The target is type-4 uracil-DNA glycosylase from Rhodobacterales.

Target sequence: MTADPTYRGFALDAETALALLQWQAELGADEPCLDAPLDRYAMPDRAEPSPAPATAAPQAANPRSPVRDEAEDLVARAEAMATAATTLAELAAAQEAFDGIELKKGARNFCFCDGNPAARIMIIGEAPGEEEDRQGRPFVGRAGQLLDQMFGAIGLSREAVDAERALYITNVLTWRPPGNRRPEPAEIAMMLPFLTRHVELAQPQLLVLMGNTPCIAALNQQGILKLRGKWTTAFGLPALPMAHPAYLLRTPLAKREAWADLLSLSARLEG

Starting minibinder sequence: SDKLIEAFNKIDIEILIYGDFDPYKIFQNYREEFEEIAKSGDDFLNSESFKKLSEDEKATLRGSVILAKRVLQ

Predicted complex (target, then binder):
Amino acid sequence: MTADPTYRGFALDAETALALLQWQAELGADEPCLDAPLDRYAMPDRAEPSPAPATAAPQAANPRSPVRDEAEDLVARAEAMATAATTLAELAAAQEAFDGIELKKGARNFCFCDGNPAARIMIIGEAPGEEEDRQGRPFVGRAGQLLDQMFGAIGLSREAVDAERALYITNVLTWRPPGNRRPEPAEIAMMLPFLTRHVELAQPQLLVLMGNTPCIAALNQQGILKLRGKWTTAFGLPALPMAHPAYLLRTPLAKREAWADLLSLSARLEG
Amino acid sequence: SDKLIEAFNKIDIEILIYGDFDPYKIFQNYREEFEEIAKSGDDFLNSESFKKLSEDEKATLRGSVILAKRVLQ
């Protein structure tokens, strides 16, 4: 008996099954292509255009004045505060105290993390929504409930005491943007030092990047429908981009791809 | 082996069409499919047909076998 006892129709049937699933995924991809302004963030090295340096143009022409961007100063201060923290508790206090981000003024609660810091997996989402802002915890609204079901299906839970079954969860932004708007590049830049340190201190084995915003922060790339499912490296760790659960709530057909990604994660964890 | 392919397809279609990622509901509706994947999956993972798949497809199918075994413990 051969070491690979497969029927020729079996291999053909597997290709047929994958083609059917691919056809349904292409329908989902066509919908985002029709709706998305494909030119805005399609290239991973192209950022949103820098804000016009309204005061920098005449000062940049003056060789005696130091040319310094206020946003650059805020990022440097975030870096100093983040690197000074040596524990998760110190990092949370430093990030909560950081006053360079306007989101704090409109947000109800600082939403630092949830789950078990000893988890093998750290999930990085975008930002708190309304329910997260109310409770001070990431991923507790409808998208968070779907996240719990998704990872529960492969035996993982933010509530697990056993680190092997646990999850650790955070977002790129730790305060809710007003009206649930998308994070701005300057906000991501100011939070990135804190996120970098968060990963360093938590020391997960791998990362899940939930949506475009963590991919922008960690990879300087976007286009989650093209990025998802392809293992990459973020913060020096294996990282899997996945569609954000909020997108899956709006686009149920995309749940097939999310399932494939969860299975890929499960295989990576167990071999 | 035809049963194994049908099992993979049915589980994926259930997730796609009904999918709230409810493993109890999926297991109750597709117990025989999970049993086939758990029983025959390792042989397929060693097959020439499997070796021809993309790395993403390989990872997905490995994960399916792992999950089926876990659900049936």
């Amino acid at each position: 008996m051969t070491a690979d006892p497969t029927y020729r129709g079996f291999a053909l049937d597997a290709e047929t099954a994958l083609a059917l699933l691919q056809w349904q995924a292409e329908l989902g991809a066509d919908e985002p292509c029709l709706d998305a302004p494909l030119d805005r963030y399609a290239m991973p090295d192209r950022a949103e255009p820098s804000p016009a340096p309204a005061t920098a143009a005449p000062q940049a022409a003056n060789p005696r004045s130091p040319v310094r961007d206020e946003a650059e100063d805020l990022v440097a201060r975030a870096e100093a505060m983040a690197t000074a923290a040596t524990t998760l508790a110190e990092l949370a206090a430093a990030q909560e105290a950081f006053d360079g981000i306007e989101l704090k003024k409109g947000a109800r609660n600082f939403c630092f993390c949830d789950g078990n810091p000893a988890a093998r997996i750290m999930i990085i989402g975008e930002a708190p929504g309304e329910e997260e802002d109310r409770q001070g915890r990431p991923f507790v609204g409808r998208a968070g409930q779907l996240l719990d079901q998704m990872f529960g299906a492969i035996g993982l839970s933010r509530e697990a005491v056993d680190a092997e079954r646990a999850l650790y969860i955070t977002n790129v932004l730790t305060w809710r943007p007003p009206g649930n708007r998308r994070p701005e590049p300057a906000e991501i830049a100011m939070m990135l030092p804190f996120l970098t340190r968060h990963v360093e201190l938590a020391q997960p084995q791998l990362l899940v990047l939930m949506g475009n915003t963590p991919c922008i922060a960690a990879l300087n790339q976007q286009g989650i429908l093209k990025l998802r499912g392809k293992w990459t490296t973020a913060f020096g760790l294996p990282a899997l981009p996945m569609a954000h659960p909020a997108y899956l709530l709006r686009t149920p057909l995309a749940k097939r791809e999310a399932w494939a990604d969860l299975l890929s994660l499960s295989a990576r964890l167990e071999g | 082996s035809d049963k194994l392919i049908e099992a993979f397809n049915k589980i994926d279609i259930e997730i796609l069409i009904y999918g709230d990622f409810d493993p109890y509901k999926i297991f109750q509706n597709y117990r025989e499919e999970f049993e086939e994947i758990a029983k025959s999956g390792d042989d397929f993972l060693n097959s020439e047909s499997f070796k021809k798949l993309s790395e993403d497809e390989k990872a997905t199918l490995r994960g399916s076998v792992i999950l089926a075994k876990r659900v049936l413990q």

All structures and binding outcomes described here are computed predictions rather than measurements.

## Design 1

The binder takes three swaps: L to A at position 16, F to L at position 21 and E to D at position 57. Predicted binding is far weaker, so the starting design stays.

Originally, the binder's L16 rests against target L253, while its loop residue F21 nestles among target L146, Q149, M150, K255, W259 and L262. The variant has no reliable pose. Shrinking two hydrophobic contacts probably leaves the site underfilled, though their effects cannot be separated.

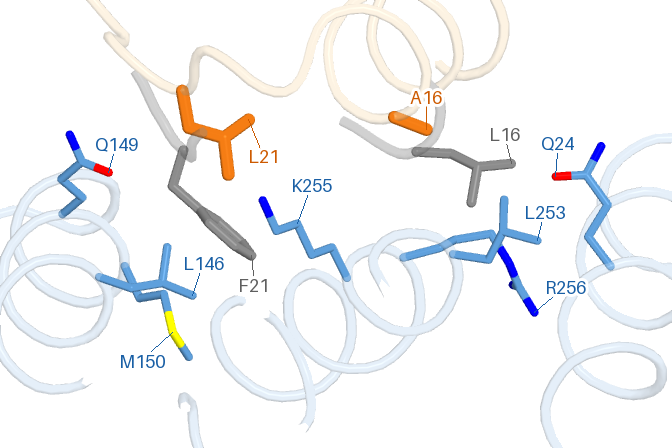
F to L at position 21 and L to A at position 16, overlaid on the earlier pose, with old side chains gray, new ones orange and target residues, including M150 and L253, blue. Only one of the repeated predictions is pictured each time, with dashes for its possible hydrogen bonds; only those that persist from model to model count as bonds in the text.

## Design 2

Swapping F to V at position 8, D to A at position 12 and E to D at position 57 improves the modelled interface. All three carry forward.

Positions 8 and 57 make no lasting target contact, and position 12 only grazes target W259, before and after. The binder shifts, however: its L16 reaches target W23, its T60 leaves target A260, and its D56 forms a salt bridge with target R228 while nearing the like-charged target D261. Any benefit may be indirect.

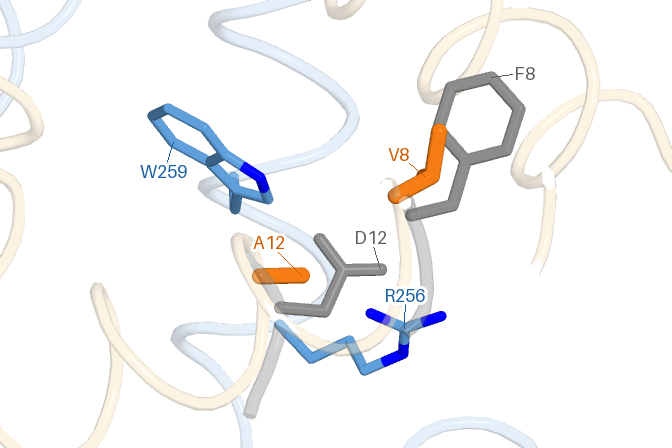
D to A at position 12 and F to V at position 8, with target R256 and W259 and the old binder overlaid on the new pose.

## Design 3

A single swap, I to V at position 15, comes out behind the best design so far in the prediction and is dropped.

Both side chains lie against target W259. Valine is one carbon smaller, so it plausibly covers less of the broad tryptophan ring.

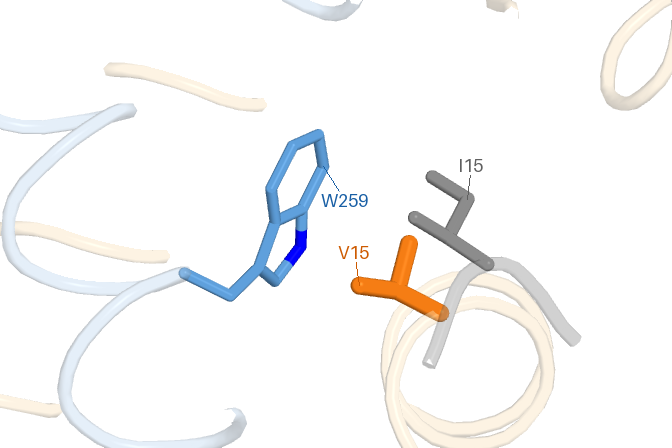
I to V at position 15, beside target W259.

## Design 4

Together, D to Q at position 56, S to F at position 64 and R to N at position 70 are predicted to be very damaging. None is kept.

All sit in binder helix 5. Beforehand, D56 pairs with target R228, S64 brushes target L263, and R70 both hydrogen-bonds to the target's I154 backbone and pairs with its E270. The variant cannot be placed with confidence. Lost salt bridges or crowding by phenylalanine could be responsible.

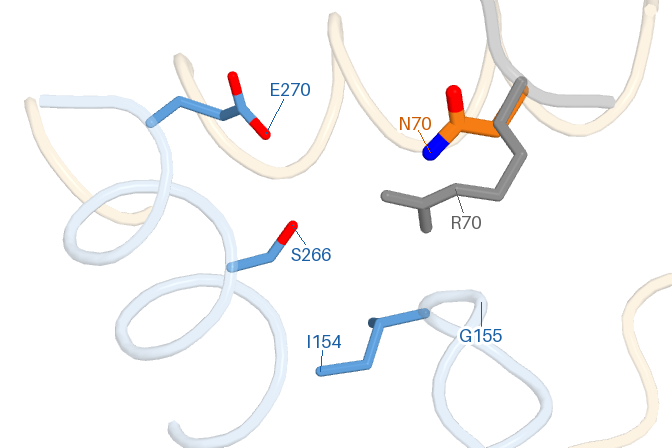
R to N at position 70, with target I154 and E270.

## Design 5

With I to K at position 13, F to Y at position 21 and R to H at position 70, the modelled interface deteriorates sharply. The swaps are discarded.

No dependable pose emerges. Binder I13 only skimmed target L20 and Q24, making the other swaps likelier causes. Tyrosine would bring a hydroxyl into a largely nonpolar pocket, and histidine lacks arginine's reach toward target I154 and E270.

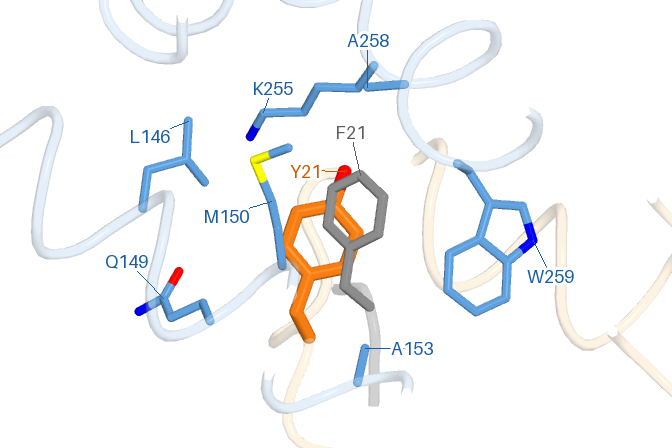
F to Y at position 21, among target L146, M150 and W259.

## Design 6

Changing I to E at position 13 is predicted to be advantageous, giving a new best design so far.

This helix 1 position gives up its faint contact with target L20 and Q24 and finds no steady partner. As the pose shifts, binder L16 leaves target W23, and binder D56 moves away from target R228 and D261. Glutamate may suit an exposed position better than isoleucine, but the contacts do not clearly explain the gain.

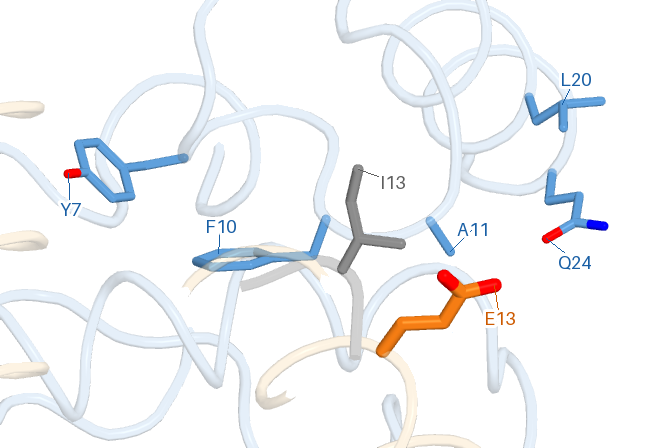
I to E at position 13, with target F10, L20 and Q24.

## Design 7

The swaps are K to G at position 52, D to E at position 56 and T to V at position 60. Predicted binding is stronger, and all are retained.

In a shifted pose, binder E56 makes a salt bridge with target R228, where aspartate only grazed target G229. Position 60 moves from target F10 to target A260, and position 52 stays off the interface. Glutamate's extra length may help, as may replacing threonine's hydroxyl with a methyl beside a nonpolar surface.

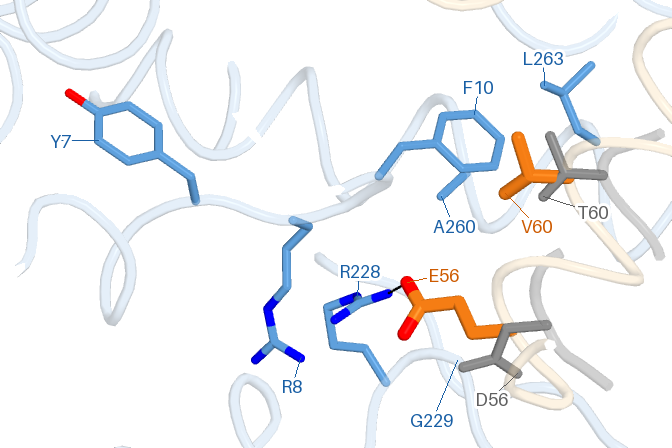
T to V at position 60 and D to E at position 56, with target F10, R228 and A260.

## Design 8

Combining I to L at position 5, V to I at position 60 and L to N at position 61 puts this design far behind in the prediction. It is set aside.

Position 5 loses target F10, and binder L16 loses target K255 as the pose moves. Yet position 60 adds target L263, and other contacts appear elsewhere, so added contacts need not mean improvement. Position 61 has no steady target partner either way; asparagine there might unsettle the binder's own helix.

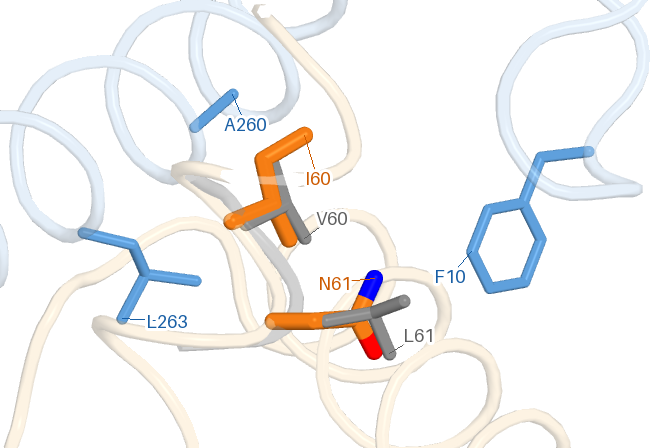
V to I at position 60 and L to N at position 61, with target F10, A260 and L263.

## Design 9

After I to E at position 5, E to K at position 14 and I to N at position 66, predicted binding is much weaker. The best design so far stands.

Binder I5 had leaned on target F10, and binder I66 on target A267 and E270, while position 14 had no regular partner. The new pose is uncertain, but polar side chains probably substitute poorly for those hydrophobic contacts.

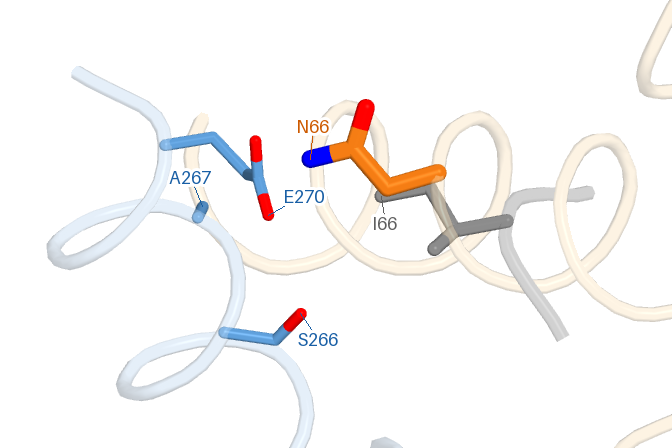
I to N at position 66, near target S266, A267 and E270.

## Design 10

This design swaps F to N at position 21, L to P at position 67 and R to E at position 70. It falls far behind in the prediction and is dropped.

No convincing pose remains, and each swap is a plausible cause. Binder F21 and L67 both pressed against target W259, and proline tends to break helices. Glutamate's side chain also cannot donate the hydrogen bond that binder R70 was making to the target's A153 backbone.

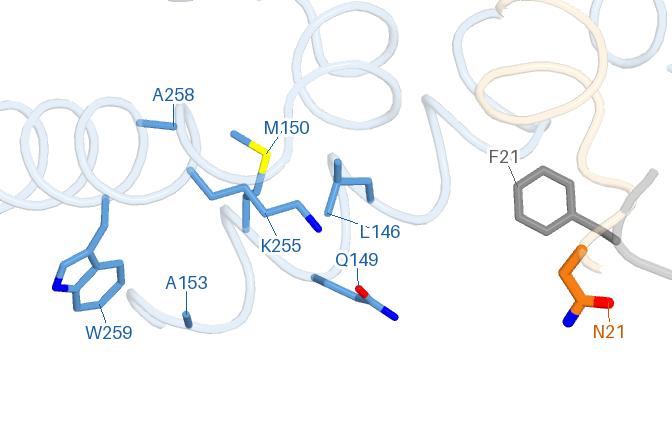
F to N at position 21, among target L146, M150, K255 and W259.

## Design 11

Swapping I to Q at position 5, F to L at position 21 and R to I at position 70 is predicted to be highly damaging. Nothing carries forward.

The replaced residues engaged target F10, the pocket around target W259, and target A153 and I154, respectively. The variant finds no trustworthy pose. Every design replacing binder F21 fares badly, suggesting a close fit for phenylalanine, although it is never swapped alone.

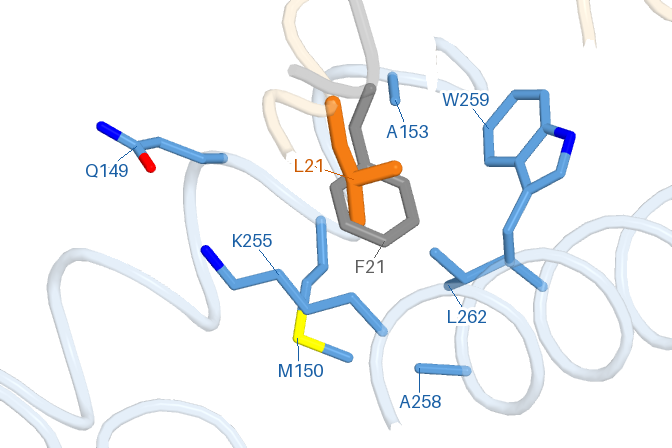
F to L at position 21, with target M150, W259 and L262.

## Design 12

With N to D at position 9, R to P at position 31 and A to L at position 59, the modelled interface improves. This becomes the best design so far.

Position 9 trades a glancing contact with target F10 for a salt bridge with target R256. Leucine at 59 keeps alanine's contact with target S264 and extends to target A267, while position 31 stays off the interface. The pose shifts too: binder L16 moves from target K255 and R256 to L253, binder V60 adds target L263, and binder E56 loses target R228. The new charge pair and fuller packing may outweigh the losses.

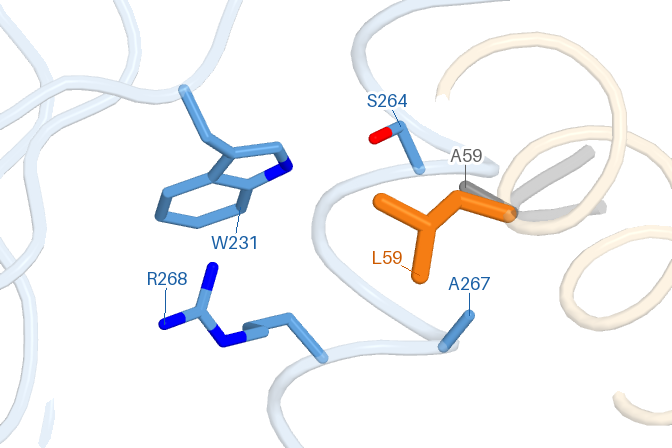
A to L at position 59, with target W231, S264, A267 and R268.

## Design 13

On its own, R to V at position 70 makes predicted binding far weaker, so arginine stays.

Binder R70 lay against target I154, and with valine the binder has no reliable placement. This isolated swap shows that the position matters. Asparagine, histidine, glutamate and isoleucine here also appeared in poor designs, consistent with a need for arginine's length, charge or hydrogen bonding.

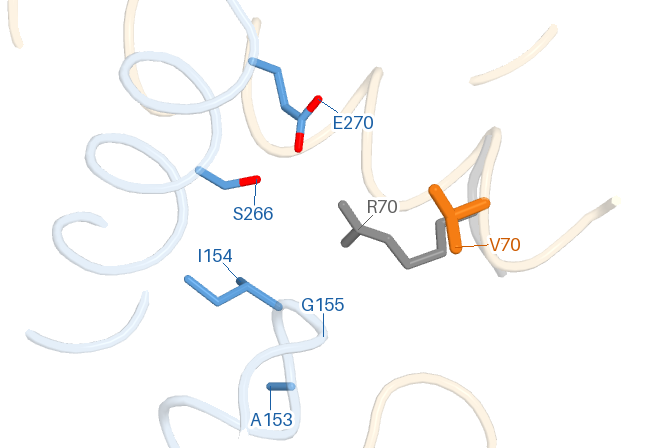
R to V at position 70, overlaid on the earlier pose near target A153, I154 and E270.

## Design 14

The swaps I to F at position 5, A to Q at position 12 and L to E at position 59 come out far behind in the prediction and are not kept.

Position 5 has no steady target contact either way, while binder Q12 settles more fully against target R256 and W259. Binder E59 exchanges target A267 for a salt bridge with target R268, and binder D9 loses its bridge to target R256. The new polar contacts may not repay the lost packing and pairing.

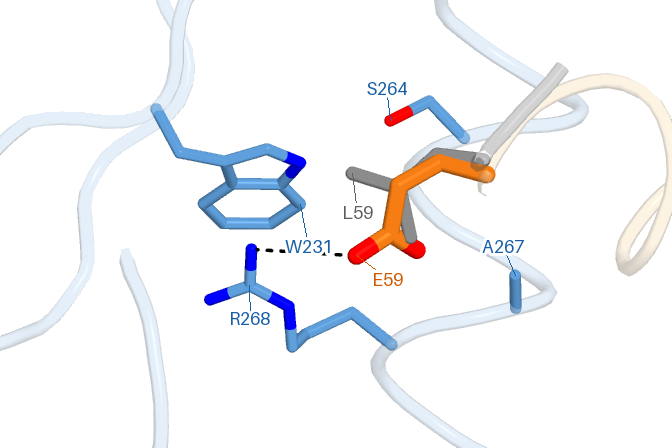
L to E at position 59, with target S264, A267 and R268.

## Design 15

With V to L at position 60, L to K at position 61 and S to D at position 64, the modelled interface deteriorates greatly. These swaps are rejected.

Position 60 loses target L263, and position 61 loses target F10. Binder D64 gains a hydrogen bond to target W259, but the shifted pose separates binder D9, I15 and L16 from target R256, W259 and L253, respectively. New charges beside a hydrophobic patch may force a poorer arrangement.

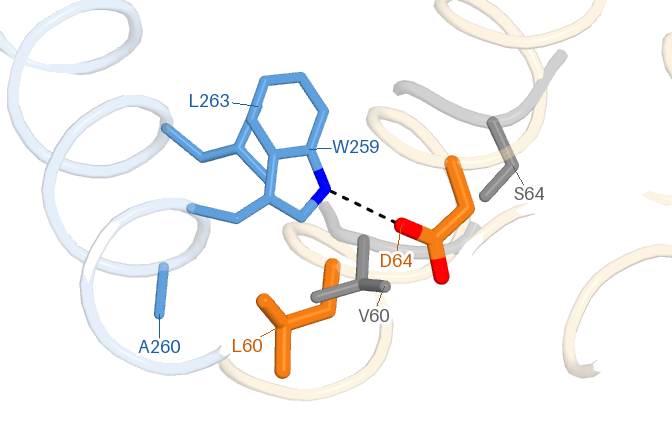
V to L at position 60 and S to D at position 64, with target W259, A260 and L263 and the old binder overlaid on the new pose.

## What the predictions favor

Design 12 is the best overall, with far stronger predicted binding than the start. It accumulates the swaps of designs 2, 6, 7 and 12.

Final sequence: SDKLIEAVDKIAEEILIYGDFDPYKIFQNYPEEFEEIAKSGDDFLNSESFKGLSEEDKLVLRGSVILAKRVLQ

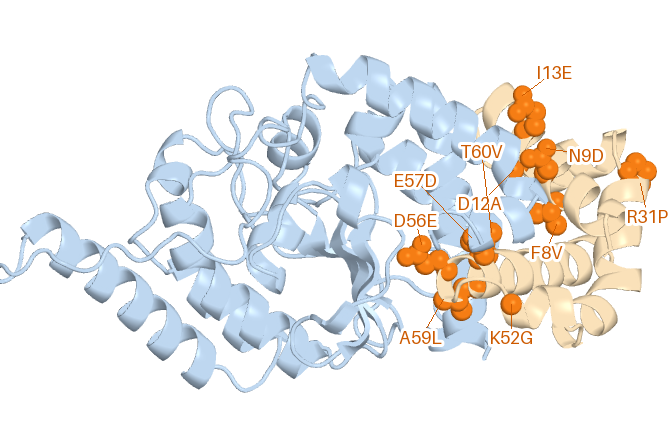
The whole final complex, with the target pale blue, the binder pale orange and side chains that differ from the start as orange spheres.

The predictions favor hydrophobic packing around target W259, supplied by the binder's aromatic F21 and nonpolar I15, P23 and L67. Binder L16 covers target L253, while binder L59, V60 and I66 follow the target helix from A260 to E270. Position 70 favors a long arginine beside target I154.

Polar contacts complete the modelled interface: the binder's acidic D9 and E13 pair with target R256, and its G19 backbone hydrogen-bonds to target K255.

The clearest swaps to avoid are valine at binder positions 15 and 70, each tested alone. Combined swaps also argue against replacing F21, putting proline at 67, or introducing polar or charged side chains at 59, 61 and 66.